# Variants of an antibody Fv against AlpA

The target is the putative DNA-binding transcriptional regulator AlpA: MQNQHDSLLRLPEVLALIPVSRATWYAGMKEGRYPAPVSLGPRCVAWRASEIQQIVSRGASDTSCAN

The starting antibody Fv is: VH: QVQLVQSGAEVKKPGASVKVSCKASGYTFTKHSIHWVRQAPGQGLEWMGRILPDRGNTKYAPRLQDRVTMTRDTSTSTVYMELSSLRSEDTAVYYCARLDVDEEDDTAYWGQGTTVTVSS VL: DVVMTQSPLSLPVTLGQPASISCKSSQSLDQGPGYTDLNWFQQRPGQSPRRLIYEASNRASGVPDRFSGSGSGTDFTLKISRVEAEDVGVYYCMQDNIYSITFGQGTRLEIK

Structure prediction before any mutation:
Amino acid sequence: MQNQHDSLLRLPEVLALIPVSRATWYAGMKEGRYPAPVSLGPRCVAWRASEIQQIVSRGASDTSCAN
Amino acid sequence: QVQLVQSGAEVKKPGASVKVSCKASGYTFTKHSIHWVRQAPGQGLEWMGRILPDRGNTKYAPRLQDRVTMTRDTSTSTVYMELSSLRSEDTAVYYCARLDVDEEDDTAYWGQGTTVTVSS
Amino acid sequence: DVVMTQSPLSLPVTLGQPASISCKSSQSLDQGPGYTDLNWFQQRPGQSPRRLIYEASNRASGVPDRFSGSGSGTDFTLKISRVEAEDVGVYYCMQDNIYSITFGQGTRLEIK
Repeated sequence: MQNQHDSLLRLPEVLALIPVSRATWYAGMKEGRYPAPVSLGPRCVAWRASEIQQIVSRGASDTSCAN
Repeated sequence: QVQLVQSGAEVKKPGASVKVSCKASGYTFTKHSIHWVRQAPGQGLEWMGRILPDRGNTKYAPRLQDRVTMTRDTSTSTVYMELSSLRSEDTAVYYCARLDVDEEDDTAYWGQGTTVTVSS
Repeated sequence: DVVMTQSPLSLPVTLGQPASISCKSSQSLDQGPGYTDLNWFQQRPGQSPRRLIYEASNRASGVPDRFSGSGSGTDFTLKISRVEAEDVGVYYCMQDNIYSITFGQGTRLEIK
């Protein structure tokens, strides 16, 4: 049985899984390439691990980190 | 080199719709969003929304979300912006633009603009 | 929605003199060290806009070094150290967060 619970990742954890610069990550969010974060409070945001894993799965077949 | 080439000028009556095209070349079409920005005569710039051609996902300015639709055709590297229920205040120059900045390219690329005139 | 407010809206300048344009946002544009969602664009008469500055202070490629940007949080400034005739046009600040893009009203720079 797959994990039925979703977890939240802070930016350093996201960048460990999707090895792009901070600038590239923020540009991707602005462009719709990467998901918008969920708010945990003032100045505190995170990303759902399931959404990050979807990006990892697509990139594994499509080397989309370039350009 | 990156180019964005838009369709020609349009004259429309109130209540009609307009669909403006923007053909992209010189870069990987699916990797960069295309934004639409309009400018009414003598006025400033107004962002309308953007589309990422990869999956066709969109984000629209709240003021326009009920009337604007953006689509793309990856086989022709073309995006489209359709604005419905036109009013005289929709008279403007409509630009498509690639606005993202990355490590290799900080240039903003704009189409030549498409004049849409809405008059009775 | 983030409101961007420019001042002045009209800026007559003598050739060779400095110019300064203020832009204020209704919310902080800071995303972390070195990452600020603030851009400056120039629109010359009859042309499409051109990026001058990104991330508040970084000059875009091909932009003369007489242009500089500064500021953080909610207060930003574009400076032209010595105005030239080709600088005539309208200058826009622009914020580009993950939700939307918002432009200031524009500052019309003219040679007096």

Residues are numbered sequentially along each chain, not by an antibody scheme. The site centres on a helical stretch of AlpA bearing Arg22, Ala23, Tyr26, Ala27, Met29, Lys30 and Glu31, followed by a loop with Gly32, Arg33, Ala36 and Pro37.

All structures, gains, losses and neutral effects here are computational estimates, not measurements. Each variant is compared with the parent, the best design so far.

## Heavy-chain H32Q

Does H32Q weaken predicted binding? Yes, greatly. Heavy-chain His32, in CDR-H1, only grazes target Glu31, yet the glutamine variant cannot be placed reliably on AlpA. So slight a contact does not explain the loss; the histidine may help shape its loop.

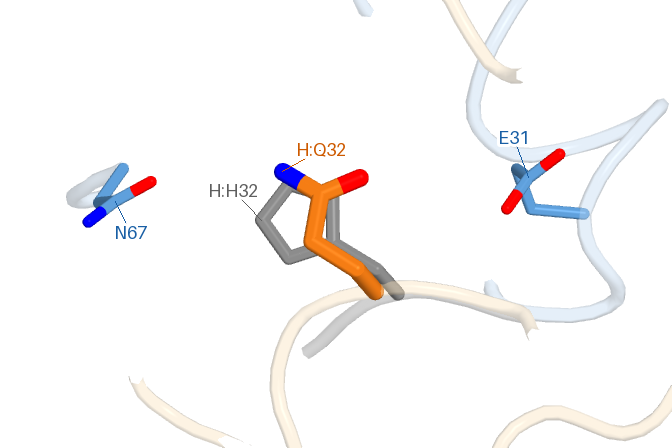
Heavy-chain H32Q overlaid on the parent's pose near target Glu31 and Asn67, with the old side chain gray, the new one orange and target residues blue. Throughout, dashed lines are the polar contacts of just the one model drawn; some don't hold up in repeat predictions, and the text doesn't count them.

## Light-chain I98W

Is I98W worth synthesizing for tighter binding? No, it is predicted to bind far worse. Light-chain Ile98, in CDR-L3, rests against target Met29, Ala36 and Pro37. With tryptophan no convincing complex emerges, suggesting that its double ring is too large for this nonpolar patch.

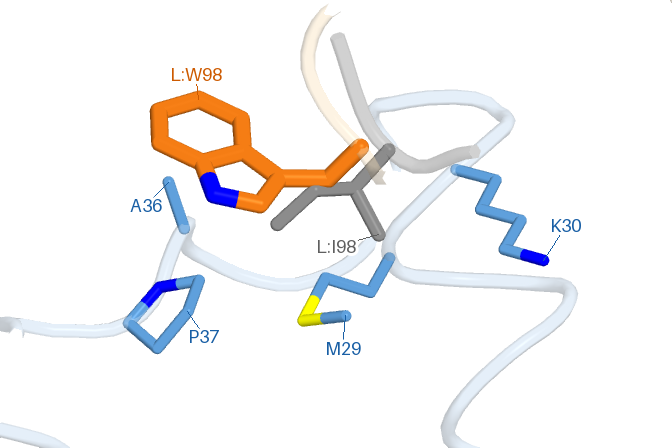
Light-chain I98W with target Met29, Lys30, Ala36 and Pro37.

## Heavy-chain D102T/light-chain Y35M

Does D102T/Y35M strengthen or weaken the modelled complex? It strengthens it greatly, and this variant becomes the parent. Heavy-chain position 102, in CDR-H3, has no lasting target contact before or after. In CDR-L1, light-chain Tyr35 lies against target Arg22 and Ala23, while the flexible methionine also reaches Tyr26. Better packing may contribute, as may the removal of a negative charge, but neither mutation is tested alone.

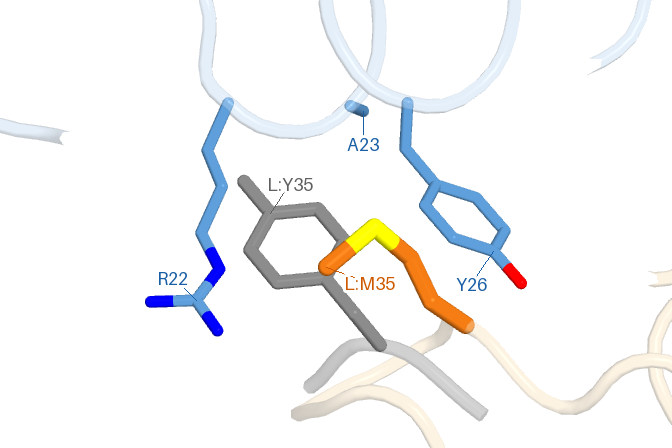
Light-chain Y35M with target Arg22, Ala23 and Tyr26.

## Heavy-chain S33K

What is the net effect of S33K? A large loss in predicted binding. Heavy-chain Ser33, in CDR-H1, sits against target Glu31, with hydrogen bonds involving both backbones. Lysine leaves the binding geometry uncertain, probably because so close an approach cannot accommodate a long side chain, even one of complementary charge.

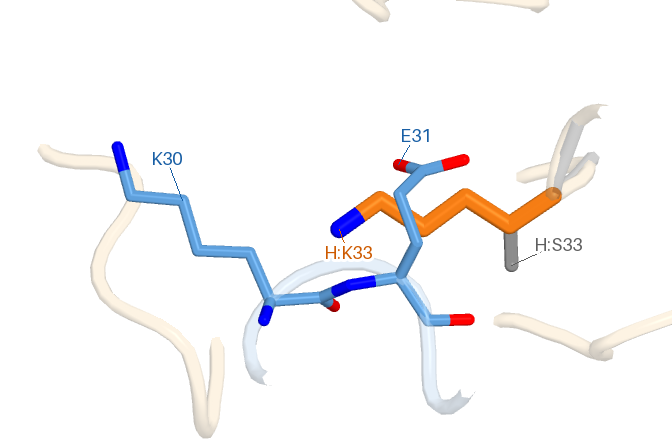
Heavy-chain S33K overlaid on the parent's pose near target Lys30 and Glu31.

## Heavy-chain D54E

In short, what is the expected effect of D54E? Essentially none, so the parent stays. Heavy-chain Asp54, in CDR-H2, makes no persistent contact. The longer glutamate approaches the like-charged target Asp62, and heavy-chain Leu52 loses its contact with target Gly32, apparently at little cost.

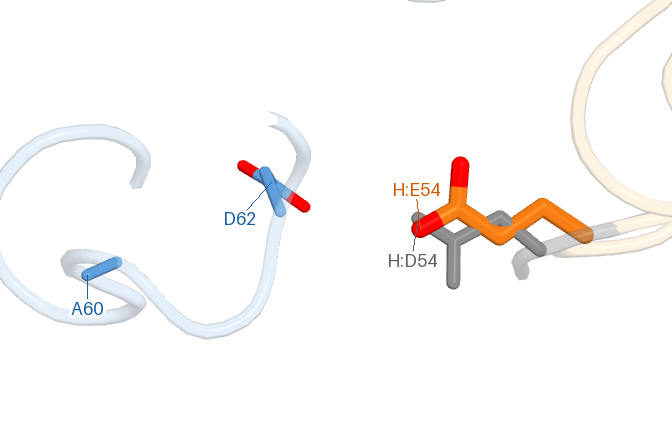
Heavy-chain D54E with target Ala60 and Asp62.

## Light-chain M35D

Does M35D weaken the modelled interaction? Yes, it does. Light-chain Met35 touches target Arg22, Ala23 and Tyr26, and aspartate holds none of these contacts. A short, charged side chain seems a poor substitute for nonpolar bulk here, despite the nearby arginine.

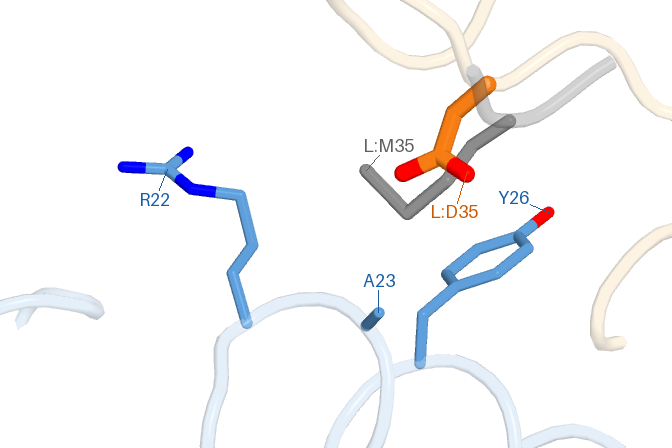
Light-chain M35D with target Arg22, Ala23 and Tyr26.

## Heavy-chain L52N/light-chain D37S

Does L52N/D37S weaken binding? No, predicted binding looks unaffected, and the parent stays. Heavy-chain Leu52, in CDR-H2, lies against target Gly32 and Arg33; asparagine keeps the Gly32 contact and hydrogen-bonds to the Glu31 backbone.

Light-chain Asp37, in CDR-L1, forms a salt bridge with target Lys30 and a hydrogen bond with Tyr26, whereas serine merely brushes Lys30. Light-chain Ile98 also loses contact with target Tyr26. The gain and the losses may cancel.

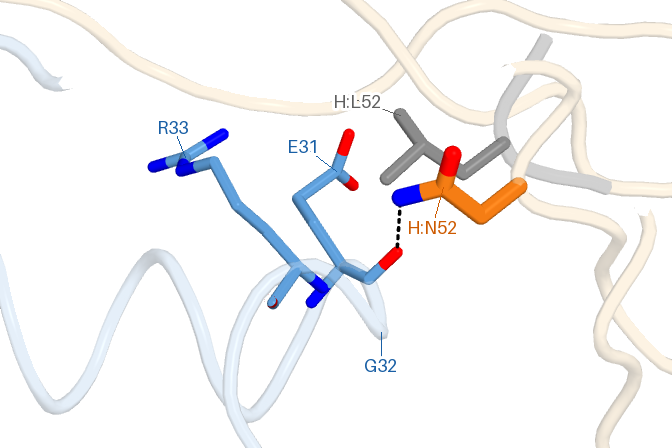
Heavy-chain L52N with target Glu31, Gly32 and Arg33.

## Heavy-chain N57T/light-chain D96E

Is N57T/D96E worth making for tighter binding? No, it is expected to bind worse. In CDR-H2, heavy-chain Asn57 hydrogen-bonds to the backbone of target Gly32, which threonine only touches. In CDR-L3, light-chain Asp96 holds target Lys30 by a salt bridge and a backbone hydrogen bond. Glutamate still touches the lysine but loses both bonds and brings its charge near target Glu31. Either mutation could cause the decline, which a new hydrogen bond from heavy-chain Ser33 to target Glu31 does not prevent.

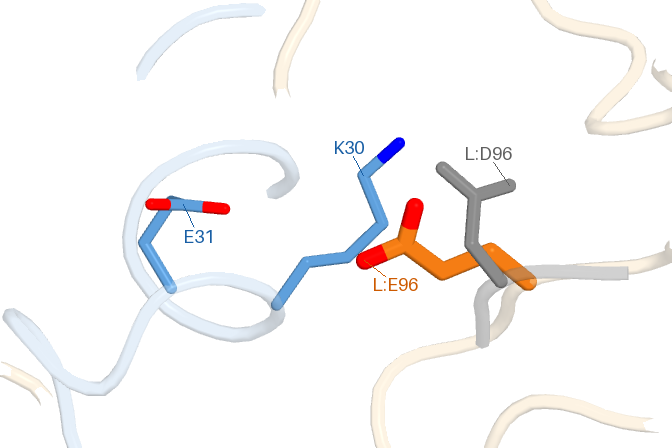
Light-chain D96E with target Lys30 and Glu31.

## Heavy-chain H35L/light-chain D37Y

Does H35L/D37Y strengthen or weaken the predicted complex? It weakens it severely, leaving no dependable binding mode. Heavy-chain His35, in CDR-H1, hardly reaches target Glu31, while light-chain Asp37 bonds to target Tyr26 and Lys30. A bulky, neutral tyrosine cannot keep the salt bridge, but losing the histidine may matter too.

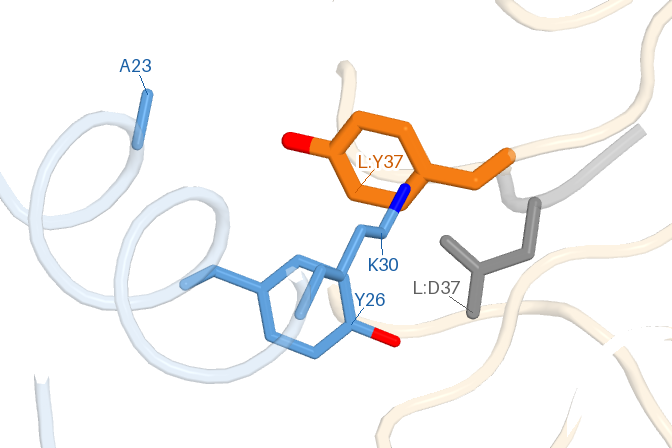
Light-chain D37Y overlaid on the parent's pose near target Ala23, Tyr26 and Lys30.

## Heavy-chain T107Q

What is the net effect of T107Q on computed binding? Nothing appreciable, and it is not kept. Neither threonine nor glutamine at this CDR-H3 position engages AlpA consistently, which fits the result.

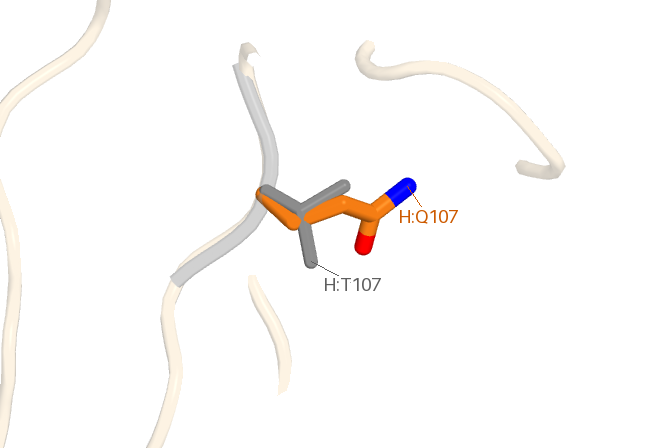
Heavy-chain T107Q, with no target residue close enough to draw.

## Light-chain D37S

Briefly, what should D37S do on its own? It is expected to diminish binding. Serine again gives up the salt bridge to target Lys30 and the hydrogen bond to Tyr26, and light-chain Ile98 again loses that tyrosine. Since L52N/D37S is neutral, heavy-chain Asn52 probably compensates in that pair.

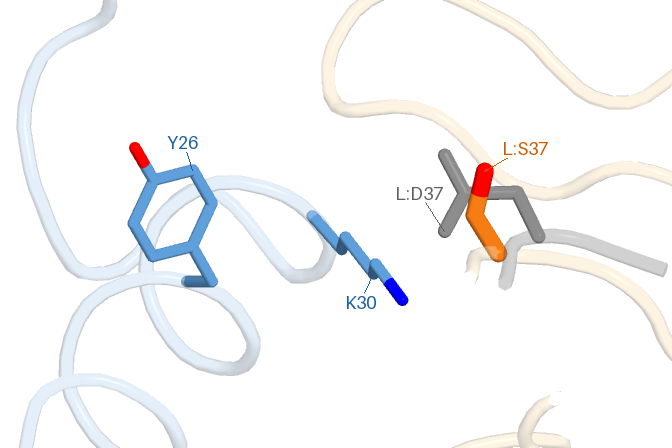
Light-chain D37S with target Tyr26 and Lys30.

## Heavy-chain R50T/light-chain Q31I

Does R50T/Q31I weaken the predicted interaction? Yes, sharply. In the parent, heavy-chain Arg50 of CDR-H2 leans on target Glu31, and light-chain Gln31 of CDR-L1 on target Tyr26. The variant settles into no trustworthy arrangement. Both replacements are shorter and beta-branched and may fit poorly, but their effects cannot be separated here.

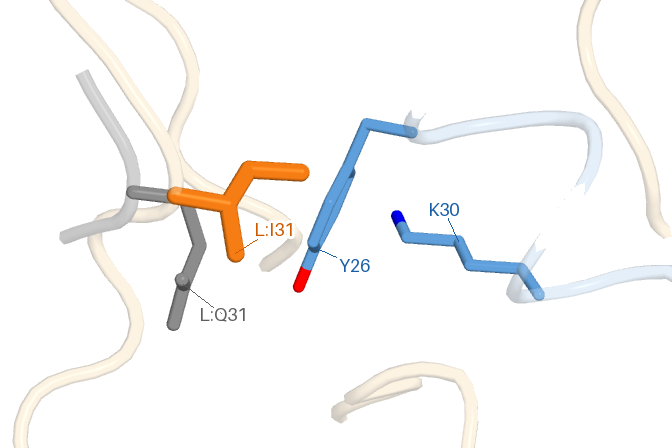
Light-chain Q31I overlaid on the parent's pose near target Tyr26 and Lys30.

## Heavy-chain R50S

Does R50S weaken binding? No, modelled binding looks unchanged, and the parent stays. Serine drops the arginine's contact with target Glu31, but heavy-chain Lys59 gains hydrogen bonds to the backbone of target Met29 and Lys30, perhaps filling in. This casts suspicion on Q31I in the previous variant, although threonine need not behave like serine.

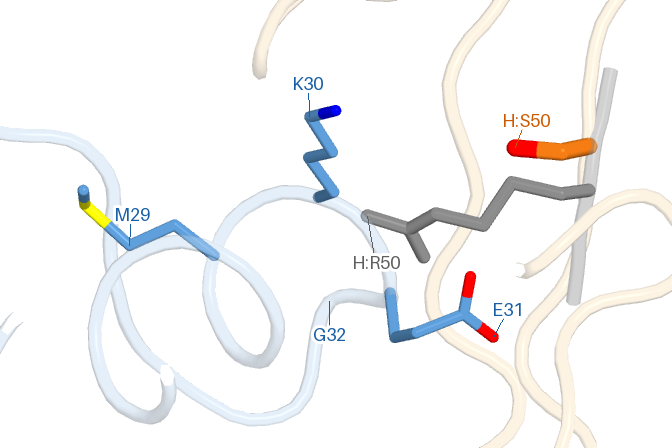
Heavy-chain R50S with target Met29, Lys30, Glu31 and Gly32.

## Light-chain N97Q

Is N97Q worth synthesizing for higher affinity? No, its predicted binding is far worse. At this CDR-L3 position, both amides just skim target Tyr26 and Lys30, so the contacts offer no explanation. The asparagine might support the loop that presents light-chain Asp96 and Ile98.

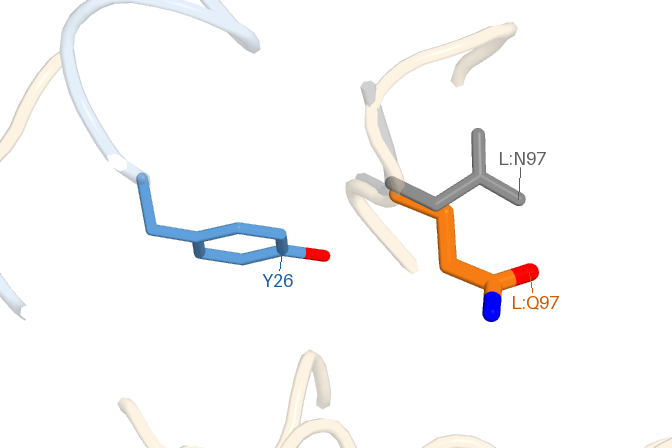
Light-chain N97Q with target Tyr26.

## Heavy-chain D100I

Does D100I strengthen or weaken the computed complex? It strengthens it, and this variant becomes the parent. Heavy-chain Asp100, in CDR-H3, holds a negative charge against target Glu31. Isoleucine instead nestles against Ala27, Lys30 and Glu31, plausibly relieving repulsion while covering the nonpolar parts of those residues.

Elsewhere, heavy-chain Glu103 gains a hydrogen bond to target Ser21 and contact with Ala23, and one hydrogen bond from heavy-chain Ser33 moves from the backbone of target Glu31 to its side chain. Light-chain Met35 loses target Ala23, and light-chain Asp37 loses its hydrogen bond to target Tyr26.

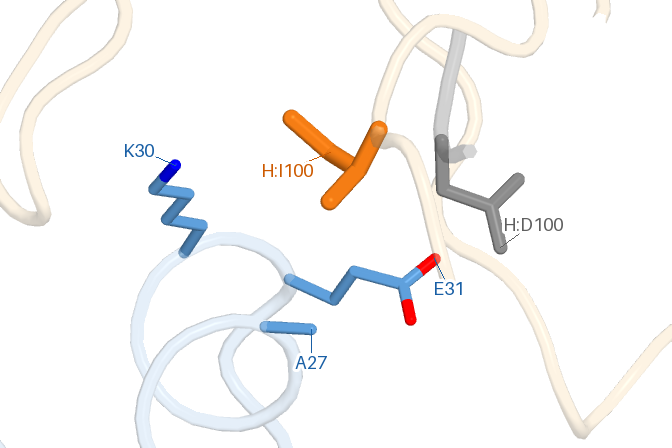
Heavy-chain D100I with target Ala27, Lys30 and Glu31.

## Heavy-chain S33R/light-chain N97W

What is the net effect of S33R/N97W? A large predicted loss, with no credible placement on AlpA. Heavy-chain Ser33 hydrogen-bonds to target Glu31, and light-chain Asn97 lightly touches target Lys30. Larger residues have already fared badly at each position, so either mutation could be responsible.

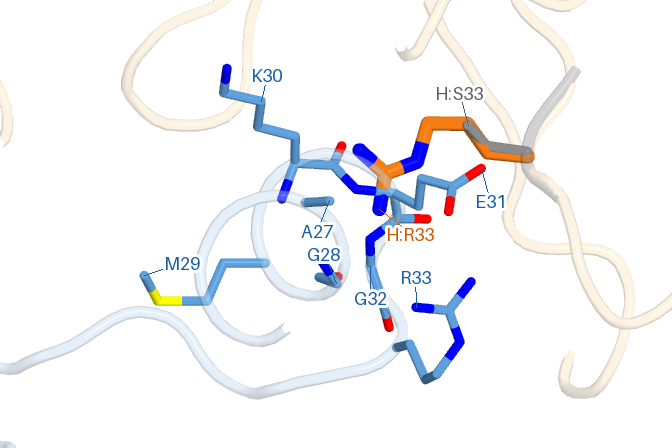
Heavy-chain S33R overlaid on the parent's pose near target Ala27 through Arg33.

## Heavy-chain R50K/light-chain I98F

What is expected of R50K/I98F? No real change in binding, so the parent stays. Heavy-chain Lys50 trades the arginine's contact with target Glu31 for a hydrogen bond to the Lys30 backbone. Light-chain Phe98 keeps target Met29 and Pro37, adds Tyr26 and Lys30, and leaves Ala36 to light-chain Tyr99. Heavy-chain Ser33 loses a hydrogen bond to target Glu31. A single ring seems to fit where tryptophan does not, at least in this pairing.

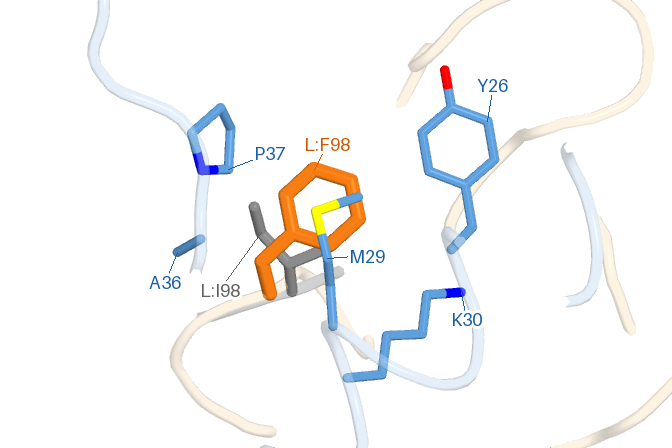
Light-chain I98F with target Tyr26, Met29, Lys30, Ala36 and Pro37.

## What AlpA wants from a binder

The best design carries heavy-chain D100I/D102T and light-chain Y35M: VH: QVQLVQSGAEVKKPGASVKVSCKASGYTFTKHSIHWVRQAPGQGLEWMGRILPDRGNTKYAPRLQDRVTMTRDTSTSTVYMELSSLRSEDTAVYYCARLIVTEEDDTAYWGQGTTVTVSS VL: DVVMTQSPLSLPVTLGQPASISCKSSQSLDQGPGMTDLNWFQQRPGQSPRRLIYEASNRASGVPDRFSGSGSGTDFTLKISRVEAEDVGVYYCMQDNIYSITFGQGTRLEIK

Its predicted binding is far better than that of the starting design, and its interface is modelled with moderate confidence.

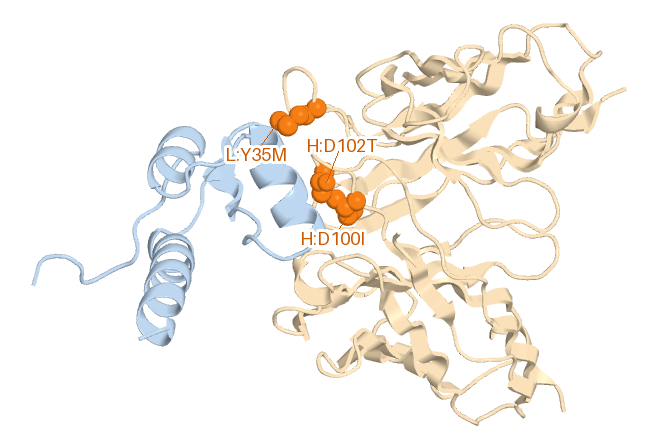
The final complex, with AlpA pale blue, the Fv pale orange and side chains that differ from the start as orange spheres.

The predictions favor a binder built around target Lys30 and Glu31. Aspartates at light-chain 37 and 96 pair with the lysine. Beside the glutamate, they favor a small hydrogen-bonding serine at heavy-chain 33 and a nonpolar isoleucine over an acid at heavy-chain 100. Moderately sized hydrophobic residues complete the interface, with light-chain Met35 on target Tyr26 and light-chain Ile98 on target Met29, Ala36 and Pro37.

The same predictions argue against long basic residues at heavy-chain 33, tryptophan at light-chain 98 and aspartate at light-chain 35. They also favor keeping heavy-chain His32 and light-chain Asn97, slight as their contacts are, while heavy-chain 50, 54 and 107 tolerate some change.